# Designing a minibinder against L-rhamnose mutarotase

The target is L-rhamnose mutarotase from Actinomycetes.

Target sequence: MTRVCFVSRVRPDRLDEYRARHAAVWPEMLEALRDTGWRDYALYLSPDGLLVGHLETDDYAAAQEAMTRTAVNPRWQAEMAEFFVADGNPDEGFQVLDEVFHLEDQLRAAGLPTEPATSAPGRTTATPGRATAAPGRTAATSGRAAATPDPADGAPDDAAPRPTTTDPARLEDLA

Starting binder sequence: NRGPRKFTEKQRLMIIFYMIQMLNAARRGFSEETVERFRQFLEEFLSPEDAEIIIERLKEMIRRR

Backbone model:
């Protein structure tokens, strides 16, 4: 189990539409995310268009690649493209961020209980299997922002379909 | 690598956005199924020849990583 946090930017003039499109995501897209390994996946959007995604997965690269094989993905990508136009700002797409702190991991590493000390008396461990979770290793890269999230569910796509993929974003430069 | 220049703006955005997703997902290349879905998507509005040009460009971008 690996935690992933990424950031991107939604066009500031389309924020309300972006919110509306995510209020009831297509059931087929929800199933694709579930089935390709995106667990506890959430998207957060600031008033200025900063988009933050967080998820848990067993293998982020595999989850990303599996999403590209789903039947719904092309349609979802087509629906989301308009929110992430880099008109004259060709920059940096998705960045996976380093995890710098995880409370429960550090409690376990310190040999401390993860249950609140103010819990009711019933101190029986009704909680099943609180074994140490995967370590809170900093994000997938050592401070390198090279890894980019999968644009599934628009959120990763919100990483700025920067027309600039290290190369000219213009289509006349593609192919 | 002569590219076509006959995309509408909407088509251009959709192609670029899809390619970015694929580039972000690629670590060691793609399955045949992934490439085939992209080809089918492209061929809905491009000739097979033009679709292949874009696919070759994508594969080249992956090799440079």
């Amino acid at each position: 189990m690996t935690r992933v946090c990424f950031v991107s930017r939604v066009r500031p003039d389309r924020l309300d539409e972006y919110r509306a499109r995510h209020a009831a995501v297509w059931p087929e897209m929800l199933e694709a995310l579930r089935d390709t390994g995106w667990r506890d996946y959430a998207l957060y959007l600031s008033p200025d268009g900063l988009l933050v995604g967080h998820l848990e997965t067993d293998d982020y690269a595999a989850a990303q690649e599996a999403m590209t094989r789903t039947a719904v993905n092309p349609r979802w990508q087509a629906e989301m493209a308009e929110f992430f136009v880099a008109d004259g700002n060709p920059d940096e797409g998705f960045q996976v961020l380093d995890e710098v702190f995880h409370l429960e991991d550090q409690l376990r590493a310190a040999g401390l209980p993860t249950e609140p000390a103010t819990s009711a008396p019933g101190r029986t461990t009704a909680t099943p299997g609180r074994a140490t979770a995967a370590p809170g290793r900093t994000a997938a890269t050592s401070g390198r922002a090279a890894a980019t999230p999968d644009p599934a569910d628009g959120a990763p796509d919100d990483a700025a379909p920067r027309p600039t993929t290290t190369d000219p974003a213009r289509l006349e430069d593609l192919a | 690598n002569r590219g076509p220049r006959k995309f509408t703006e909407k088509q251009r955005l959709m192609i670029i956005f899809y390619m970015i997703q694929m580039l972000n997902a690629a670590r060691r290349g793609f399955s045949e199924e992934t490439v085939e879905r992209f080809r089918q998507f492209l061929e809905e509005f491009l000739s097979p020849e033009d679709a292949e040009i874009i696919i070759e460009r994508l594969k080249e971008m992956i090799r440079r990583r």

All structures and binding effects here are computational predictions, not experimental measurements.

## 1. Q21->Y and A25->V

Substituting Q21->Y and A25->V in the binder's first helix is predicted to strengthen binding greatly. The starting design cannot be placed reliably on the target. Now Y21 hydrogen-bonds to the backbone of target Q64 and rests against target T68 and P156, while V25 meets target Q64 and E65. The larger side chains probably supply a docking surface, though their contributions cannot be separated. This design becomes the current lead.

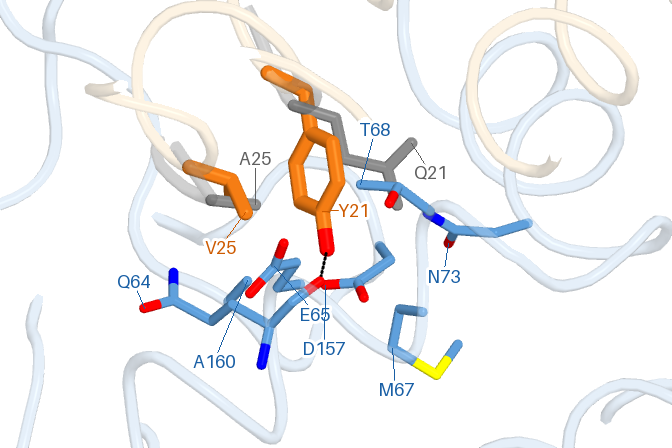
Q21->Y and A25->V near target Q64, E65 and T68, with old side chains gray, new ones orange and target residues blue. The close-ups each come from a single predicted structure, whose polar contacts are dashed; the text goes by what most predictions agree on, which may be fewer bonds.

## 2. R12->V and F17->Y

With R12->V and F17->Y in helix 1, predicted binding is sharply reduced. In the lead, R12 hydrogen-bonds to the backbone of target G88, and F17 lies against target Q77, A81 and F84. The variant has no dependable placement. Losing the hydrogen bond or burying a new hydroxyl could be responsible, and neither substitution is kept.

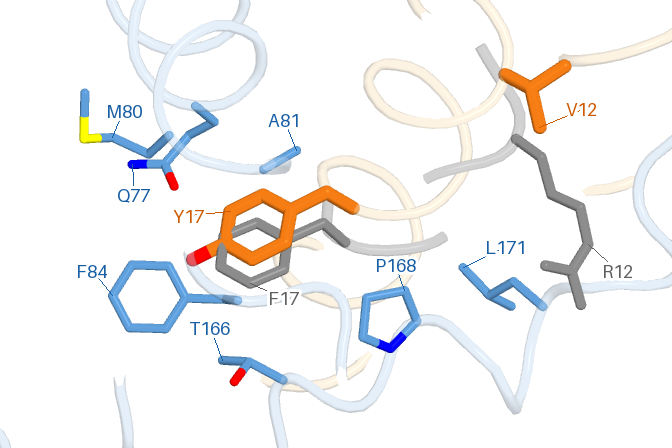
F17->Y and R12->V with target Q77, A81 and F84.

## 3. L23->K and V25->N

The helix 1 pair L23->K and V25->N is expected to reduce affinity greatly. L23 has no consistent target partner, whereas V25 touches target Q64 and E65. With both made polar, a well-defined complex is no longer predicted. Asparagine may fit that patch poorly, or lysine may disturb the binder's own fold. The lead stands.

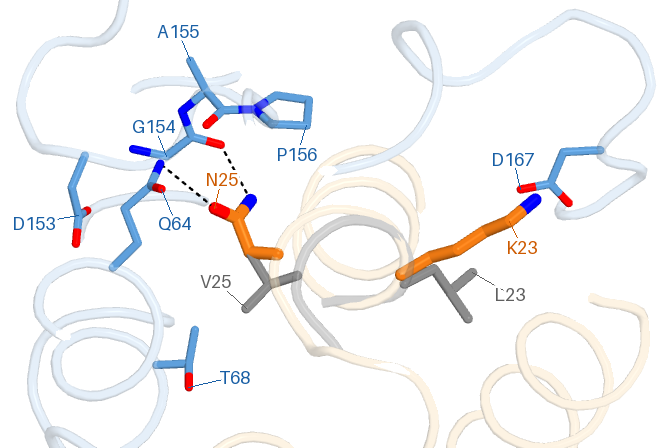
V25->N and L23->K with target Q64, T68 and P156.

## 4. I20->R and T34->S

Together, I20->R in helix 1 and T34->S in helix 2 are predicted to boost binding. I20 makes nonpolar contact with target P90 and P168; R20 still touches P90 and adds hydrogen bonds to the target backbone at P90 and D91. S34 preserves threonine's hydrogen bond to target T68. Arginine's long reach and donor groups offer a plausible explanation, but neither substitution is tested alone. Both enter the current lead.

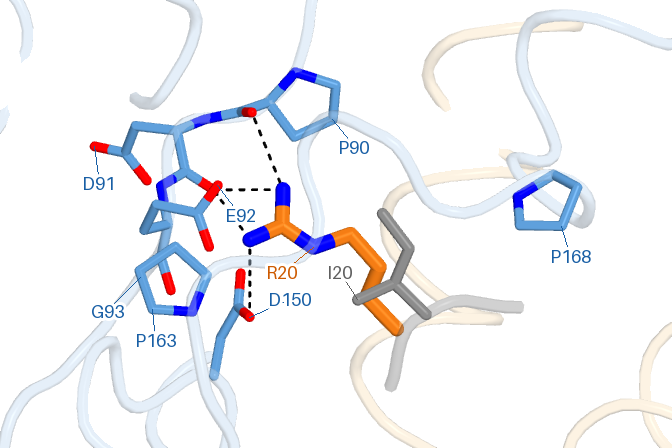
I20->R with target P90, D91 and P168.

## 5. Y18->T and R37->A

Predicted binding is greatly reduced by Y18->T in helix 1 with R37->A in helix 2. Y18 hydrogen-bonds to target N73 and lies along P74 and Q77; the shorter threonine touches target P74, Q77 and A78 but loses N73. R37 bonds to the backbone of target R69 and covers R69 through A71, which alanine only grazes. Both truncations probably cost useful surface, despite new contacts from binder Y21 and M22. The pair is dropped.

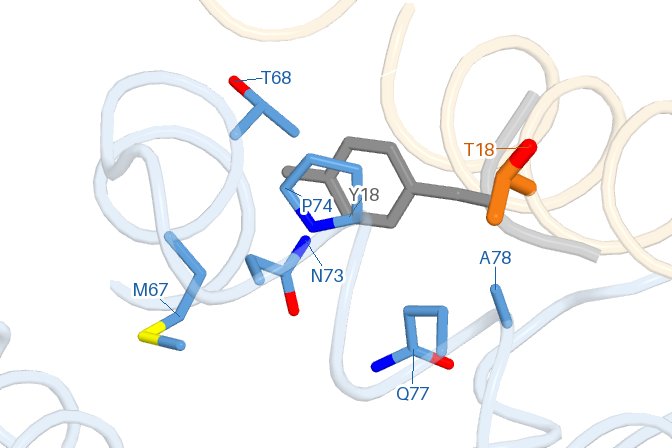
Y18->T with target N73, P74, Q77 and A78.

## 6. F17->Y and Y21->R

This step combines F17->Y and Y21->R in helix 1 and is predicted to weaken binding. The binder shifts, and position 17 keeps target A81 and F84 but loses Q77 and P90. R21 hydrogen-bonds to target Q77 and touches D153, giving up tyrosine's hold on target Q64, T68 and P149. The new polar contacts apparently do not make up for the losses, so the lead is retained.

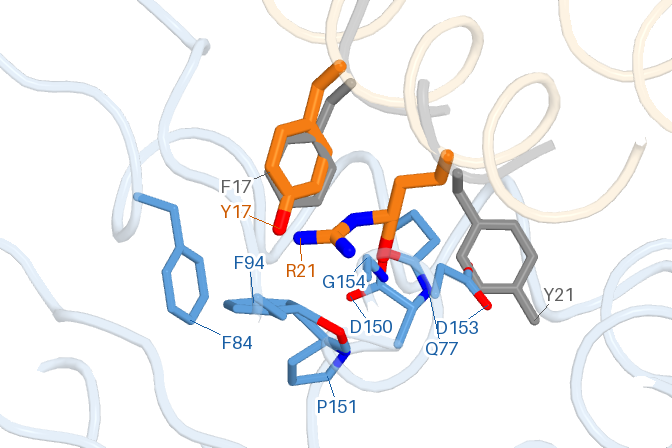
Y21->R and F17->Y with target Q77, F84 and D153.

## 7. N1->S and F41->W

After N1->S at the binder's N-terminus and F41->W in helix 2, predicted binding is essentially unchanged. Neither residue at position 1 engages the target consistently, and tryptophan covers target P74, R75 and A78 just as phenylalanine does. Binder R20 loses its hydrogen bond to target P90. The larger ring seems tolerated, but the current lead stays as it is.

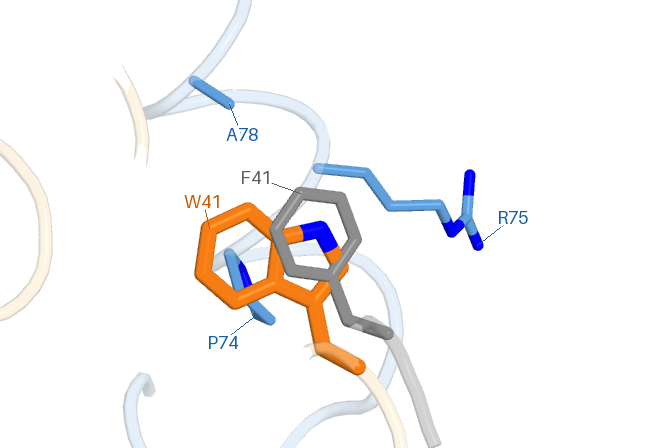
F41->W with target P74, R75 and A78.

## 8. Y21->R and F41->W

Pairing Y21->R with F41->W is expected to reduce affinity. W41 again retains phenylalanine's partners, while R21 exchanges tyrosine's contacts with target Q64, T68 and P149 for target T148 alone. Since tryptophan appears harmless in step 7, the likelier cause is the loss of Y21, with its broad ring and its hydrogen bond to the target backbone. The variant is set aside.

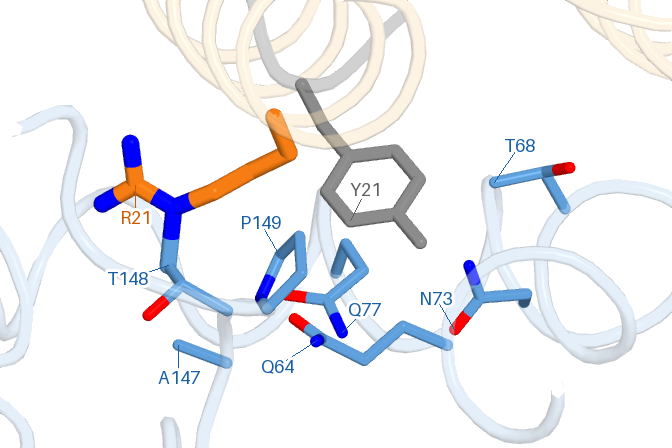
Y21->R with target Q64, T68, T148 and P149.

## 9. Y18->L and S34->H

Introducing Y18->L in helix 1 and S34->H in helix 2 is predicted to diminish binding severely. In the lead, Y18 hydrogen-bonds to target N73 and S34 to target T68; the variant cannot be positioned with confidence. Leucine lacks both ring and hydroxyl, and histidine may be too bulky where serine and threonine fit. Neither is carried forward.

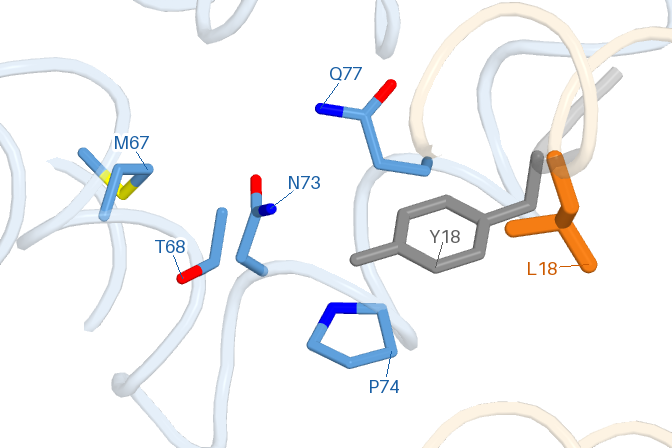
Y18->L with target N73, P74 and Q77.

## 10. F17->M and R20->N

With F17->M and R20->N in helix 1, predicted binding is reduced. Methionine keeps target A81 and P90 but misses Q77 and F84, which the phenyl ring reaches. N20 bonds to the target backbone at A169 instead of P90 and D91, and binder E44 loses its salt bridge to target R75. A narrower side chain at 17 and a shorter one at 20 may both contribute. The lead remains.

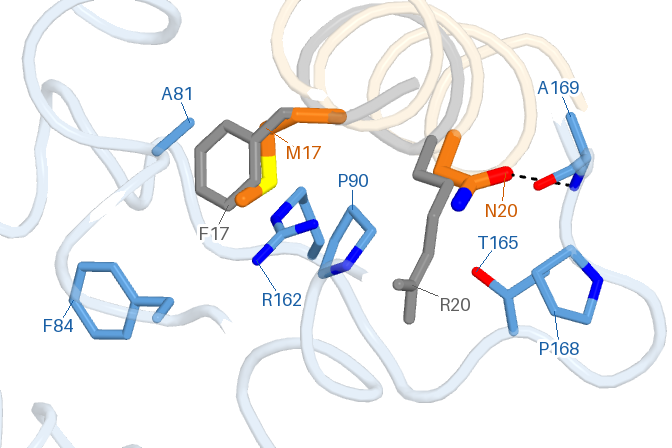
R20->N and F17->M with target A81, F84, P90 and A169.

## 11. F17->Y and Y18->V

The neighboring substitutions F17->Y and Y18->V are predicted to weaken binding substantially. Y17 retains target Q77, A81 and F84 but loses P90. V18, like threonine before it, touches target P74, Q77 and A78 without reaching N73. The binder also moves, and its R20 no longer bonds to target P90. A small branched residue seems a poor replacement for Y18, although Y17 may share the cost. Both are discarded.

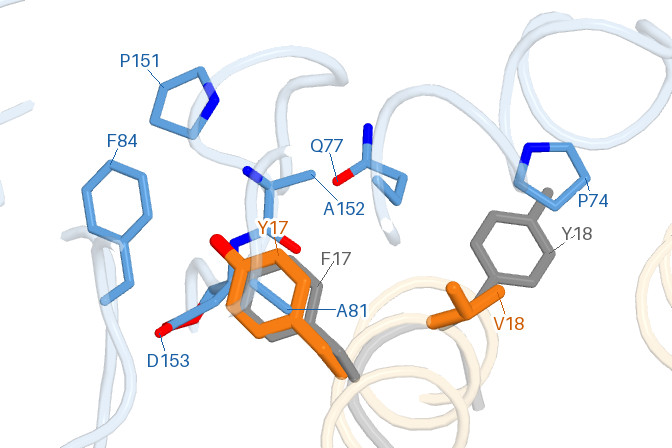
F17->Y and Y18->V with target P74, Q77, A81 and F84.

## 12. L13->H and F17->Q

Making L13->H and F17->Q in helix 1 is expected to reduce affinity. L13 sits against target A81, E82, V85 and P90, and F17 against target Q77, A81, F84 and P90. Both replacements contact only A81 and A86. H13 gains a hydrogen bond to the backbone of target A81, but binder R20 loses its bond to P90. This largely nonpolar patch probably favors broader hydrophobic coverage, and the lead is kept.

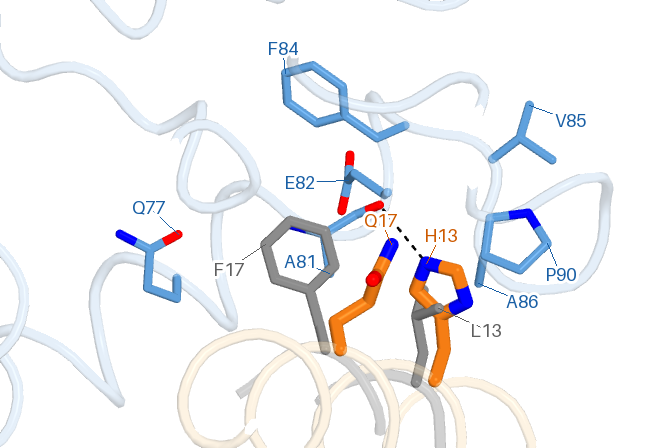
F17->Q and L13->H with target A81, F84, V85 and A86.

## 13. R5->E and F17->M

Predicted binding is strongly reduced when R5->E, in the binder's N-terminal loop, accompanies F17->M. Of phenylalanine's target partners, methionine keeps only A81, again suggesting that the ring matters. Position 5 makes no lasting contact with either charge, so contacts do not reveal whether the reversal adds to the loss. The current lead stands.

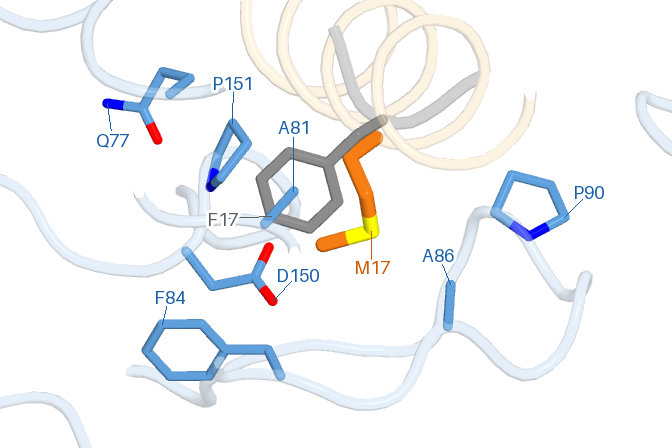
F17->M with target Q77, A81, F84 and P90.

## 14. P4->S and E33->L

The combination of P4->S in the N-terminal loop and E33->L in helix 2 is predicted to diminish binding. P4 has no regular partner, and serine merely brushes target A175. As the binder shifts, position 33 moves from target R69 to E65 and T68. Binder M22 and F30 gain contacts, but the hydrogen bonds from R20 to target P90 and from S34 to target T68 disappear. Glutamate may help align the helix beside the positive R69. The pair is not adopted.

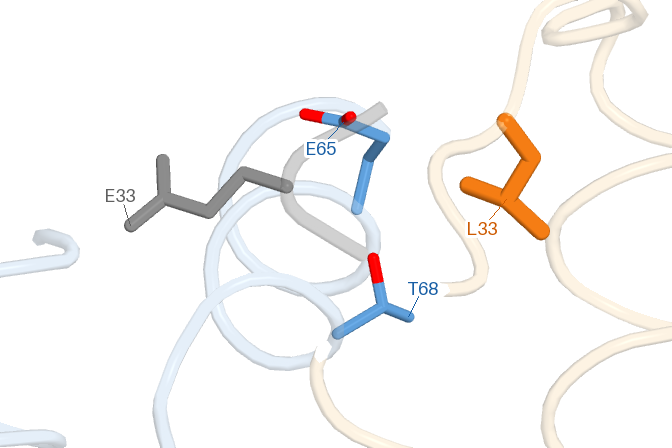
E33->L with target E65 and T68, the old binder overlaid on the new pose.

## 15. M14->G and F41->W

Combining M14->G in helix 1 with F41->W in helix 2 is expected to enhance affinity. M14 rests on target A78, whereas glycine only skims A78 and A81; W41 keeps target P74, R75 and A78. The binder repositions, its K10 forming a salt bridge with target E79 and its Y21 reaching target G143. Because F41->W brings no gain in step 7, removing methionine's bulk may be what permits this fit, perhaps in concert with the larger ring. Both substitutions join the current lead.

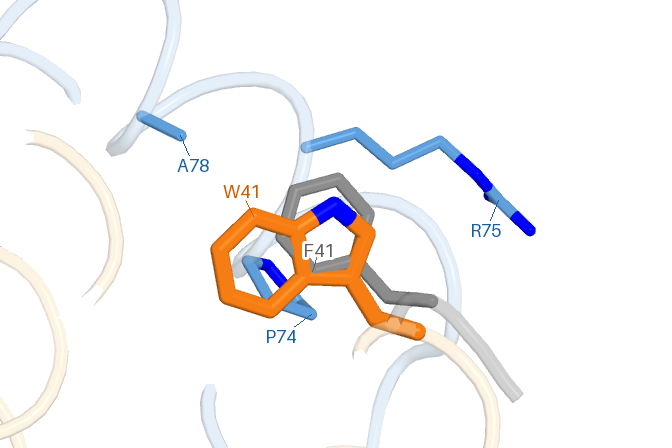
F41->W with target P74, R75 and A78.

## 16. L13->N and Y18->F

With L13->N and Y18->F in helix 1, predicted binding is greatly reduced. L13 now only brushes target A81 and V85, and asparagine settles against V85. F18 keeps tyrosine's contacts with target N73, P74 and Q77. The binder shifts, its F7 and M22 gaining contacts while Y21 loses target G143. The missing hydroxyl may matter, but Y18 no longer hydrogen-bonds to N73 in this lead, so the contacts do not explain so large a loss. Neither substitution is kept.

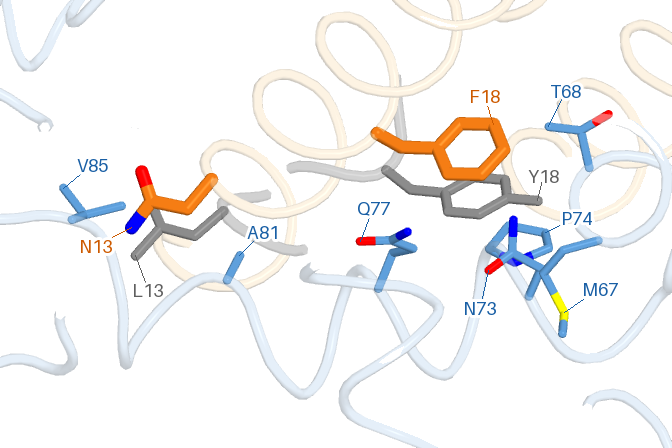
Y18->F and L13->N with target N73, P74, Q77 and V85.

## 17. L13->T and F30->L

Substituting L13->T in helix 1 and F30->L in the following loop leaves predicted binding about the same. T13 sits against target V85, which leucine only grazes, and L30 lightly touches target T68 where F30 has no stable partner. A shift brings binder R28, I53 and M61 against the target while Y21 loses target G143. These changes may offset one another, and the lead is retained.

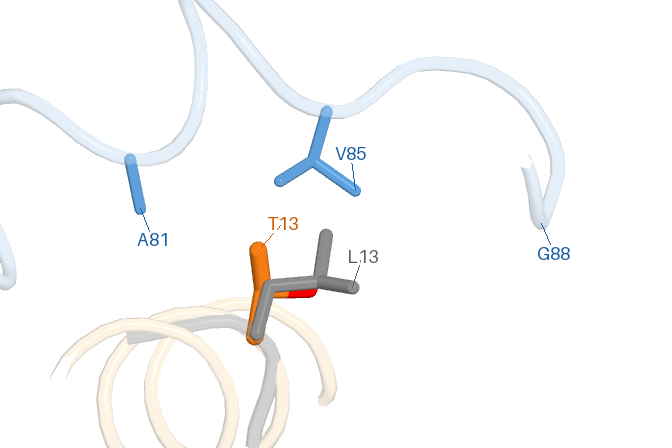
L13->T with target A81, V85 and G88.

## What this target wants from a binder

The best design is the lead from step 15, carrying M14->G, I20->R, Q21->Y, A25->V, T34->S and F41->W. Its predicted binding is greatly improved over the start, and its interface is modelled with confidence.

Final binder sequence: NRGPRKFTEKQRLGIIFYMRYMLNVARRGFSEESVERFRQWLEEFLSPEDAEIIIERLKEMIRRR

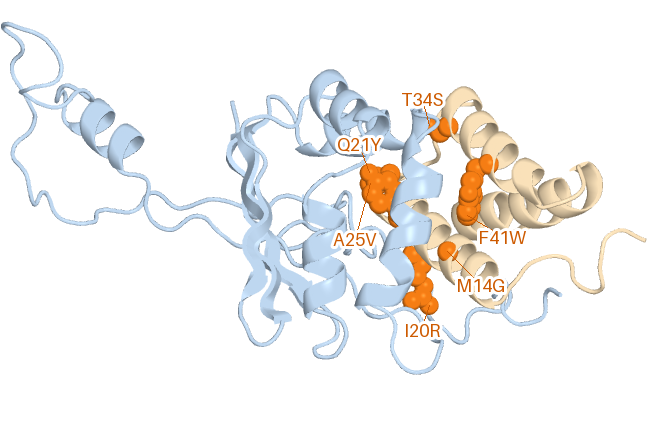
The final complex, with the target pale blue, the binder pale orange and side chains that differ from the start as orange spheres.

The predictions favor an aromatic face on binder helix 1: F17 against target Q77, A81 and F84, Y18 along target N73, P74 and Q77, and Y21 on target T68 with a hydrogen bond to the Q64 backbone. Around it, they favor a compact hydrophobic V25 beside target Q64 and E65, a long donor such as R20 reaching the backbone of target P90, and little bulk at position 14, at least alongside W41.

On helix 2, the favored design places a small hydroxyl residue at 34 beside target T68, E33 and R37 at target R69, and an aromatic ring at 41 over target P74, R75 and A78. Salt bridges join binder K10, E44 and R64 to target E79, R75 and D167, respectively. Nonpolar binder residues including I15, I16, M19 and I54 meet target L171 or L174, though no step tests them.

The predictions disfavor replacing F17 or Y18, even with a close aromatic relative, and putting arginine at 21. They also suggest caution with a polar residue at 25, leucine at 33, bulk at 34 or shorter side chains at 20 and 37. Since every step changes a pair of residues, these single-position preferences remain inferences, firmest where the same result recurs with different partners.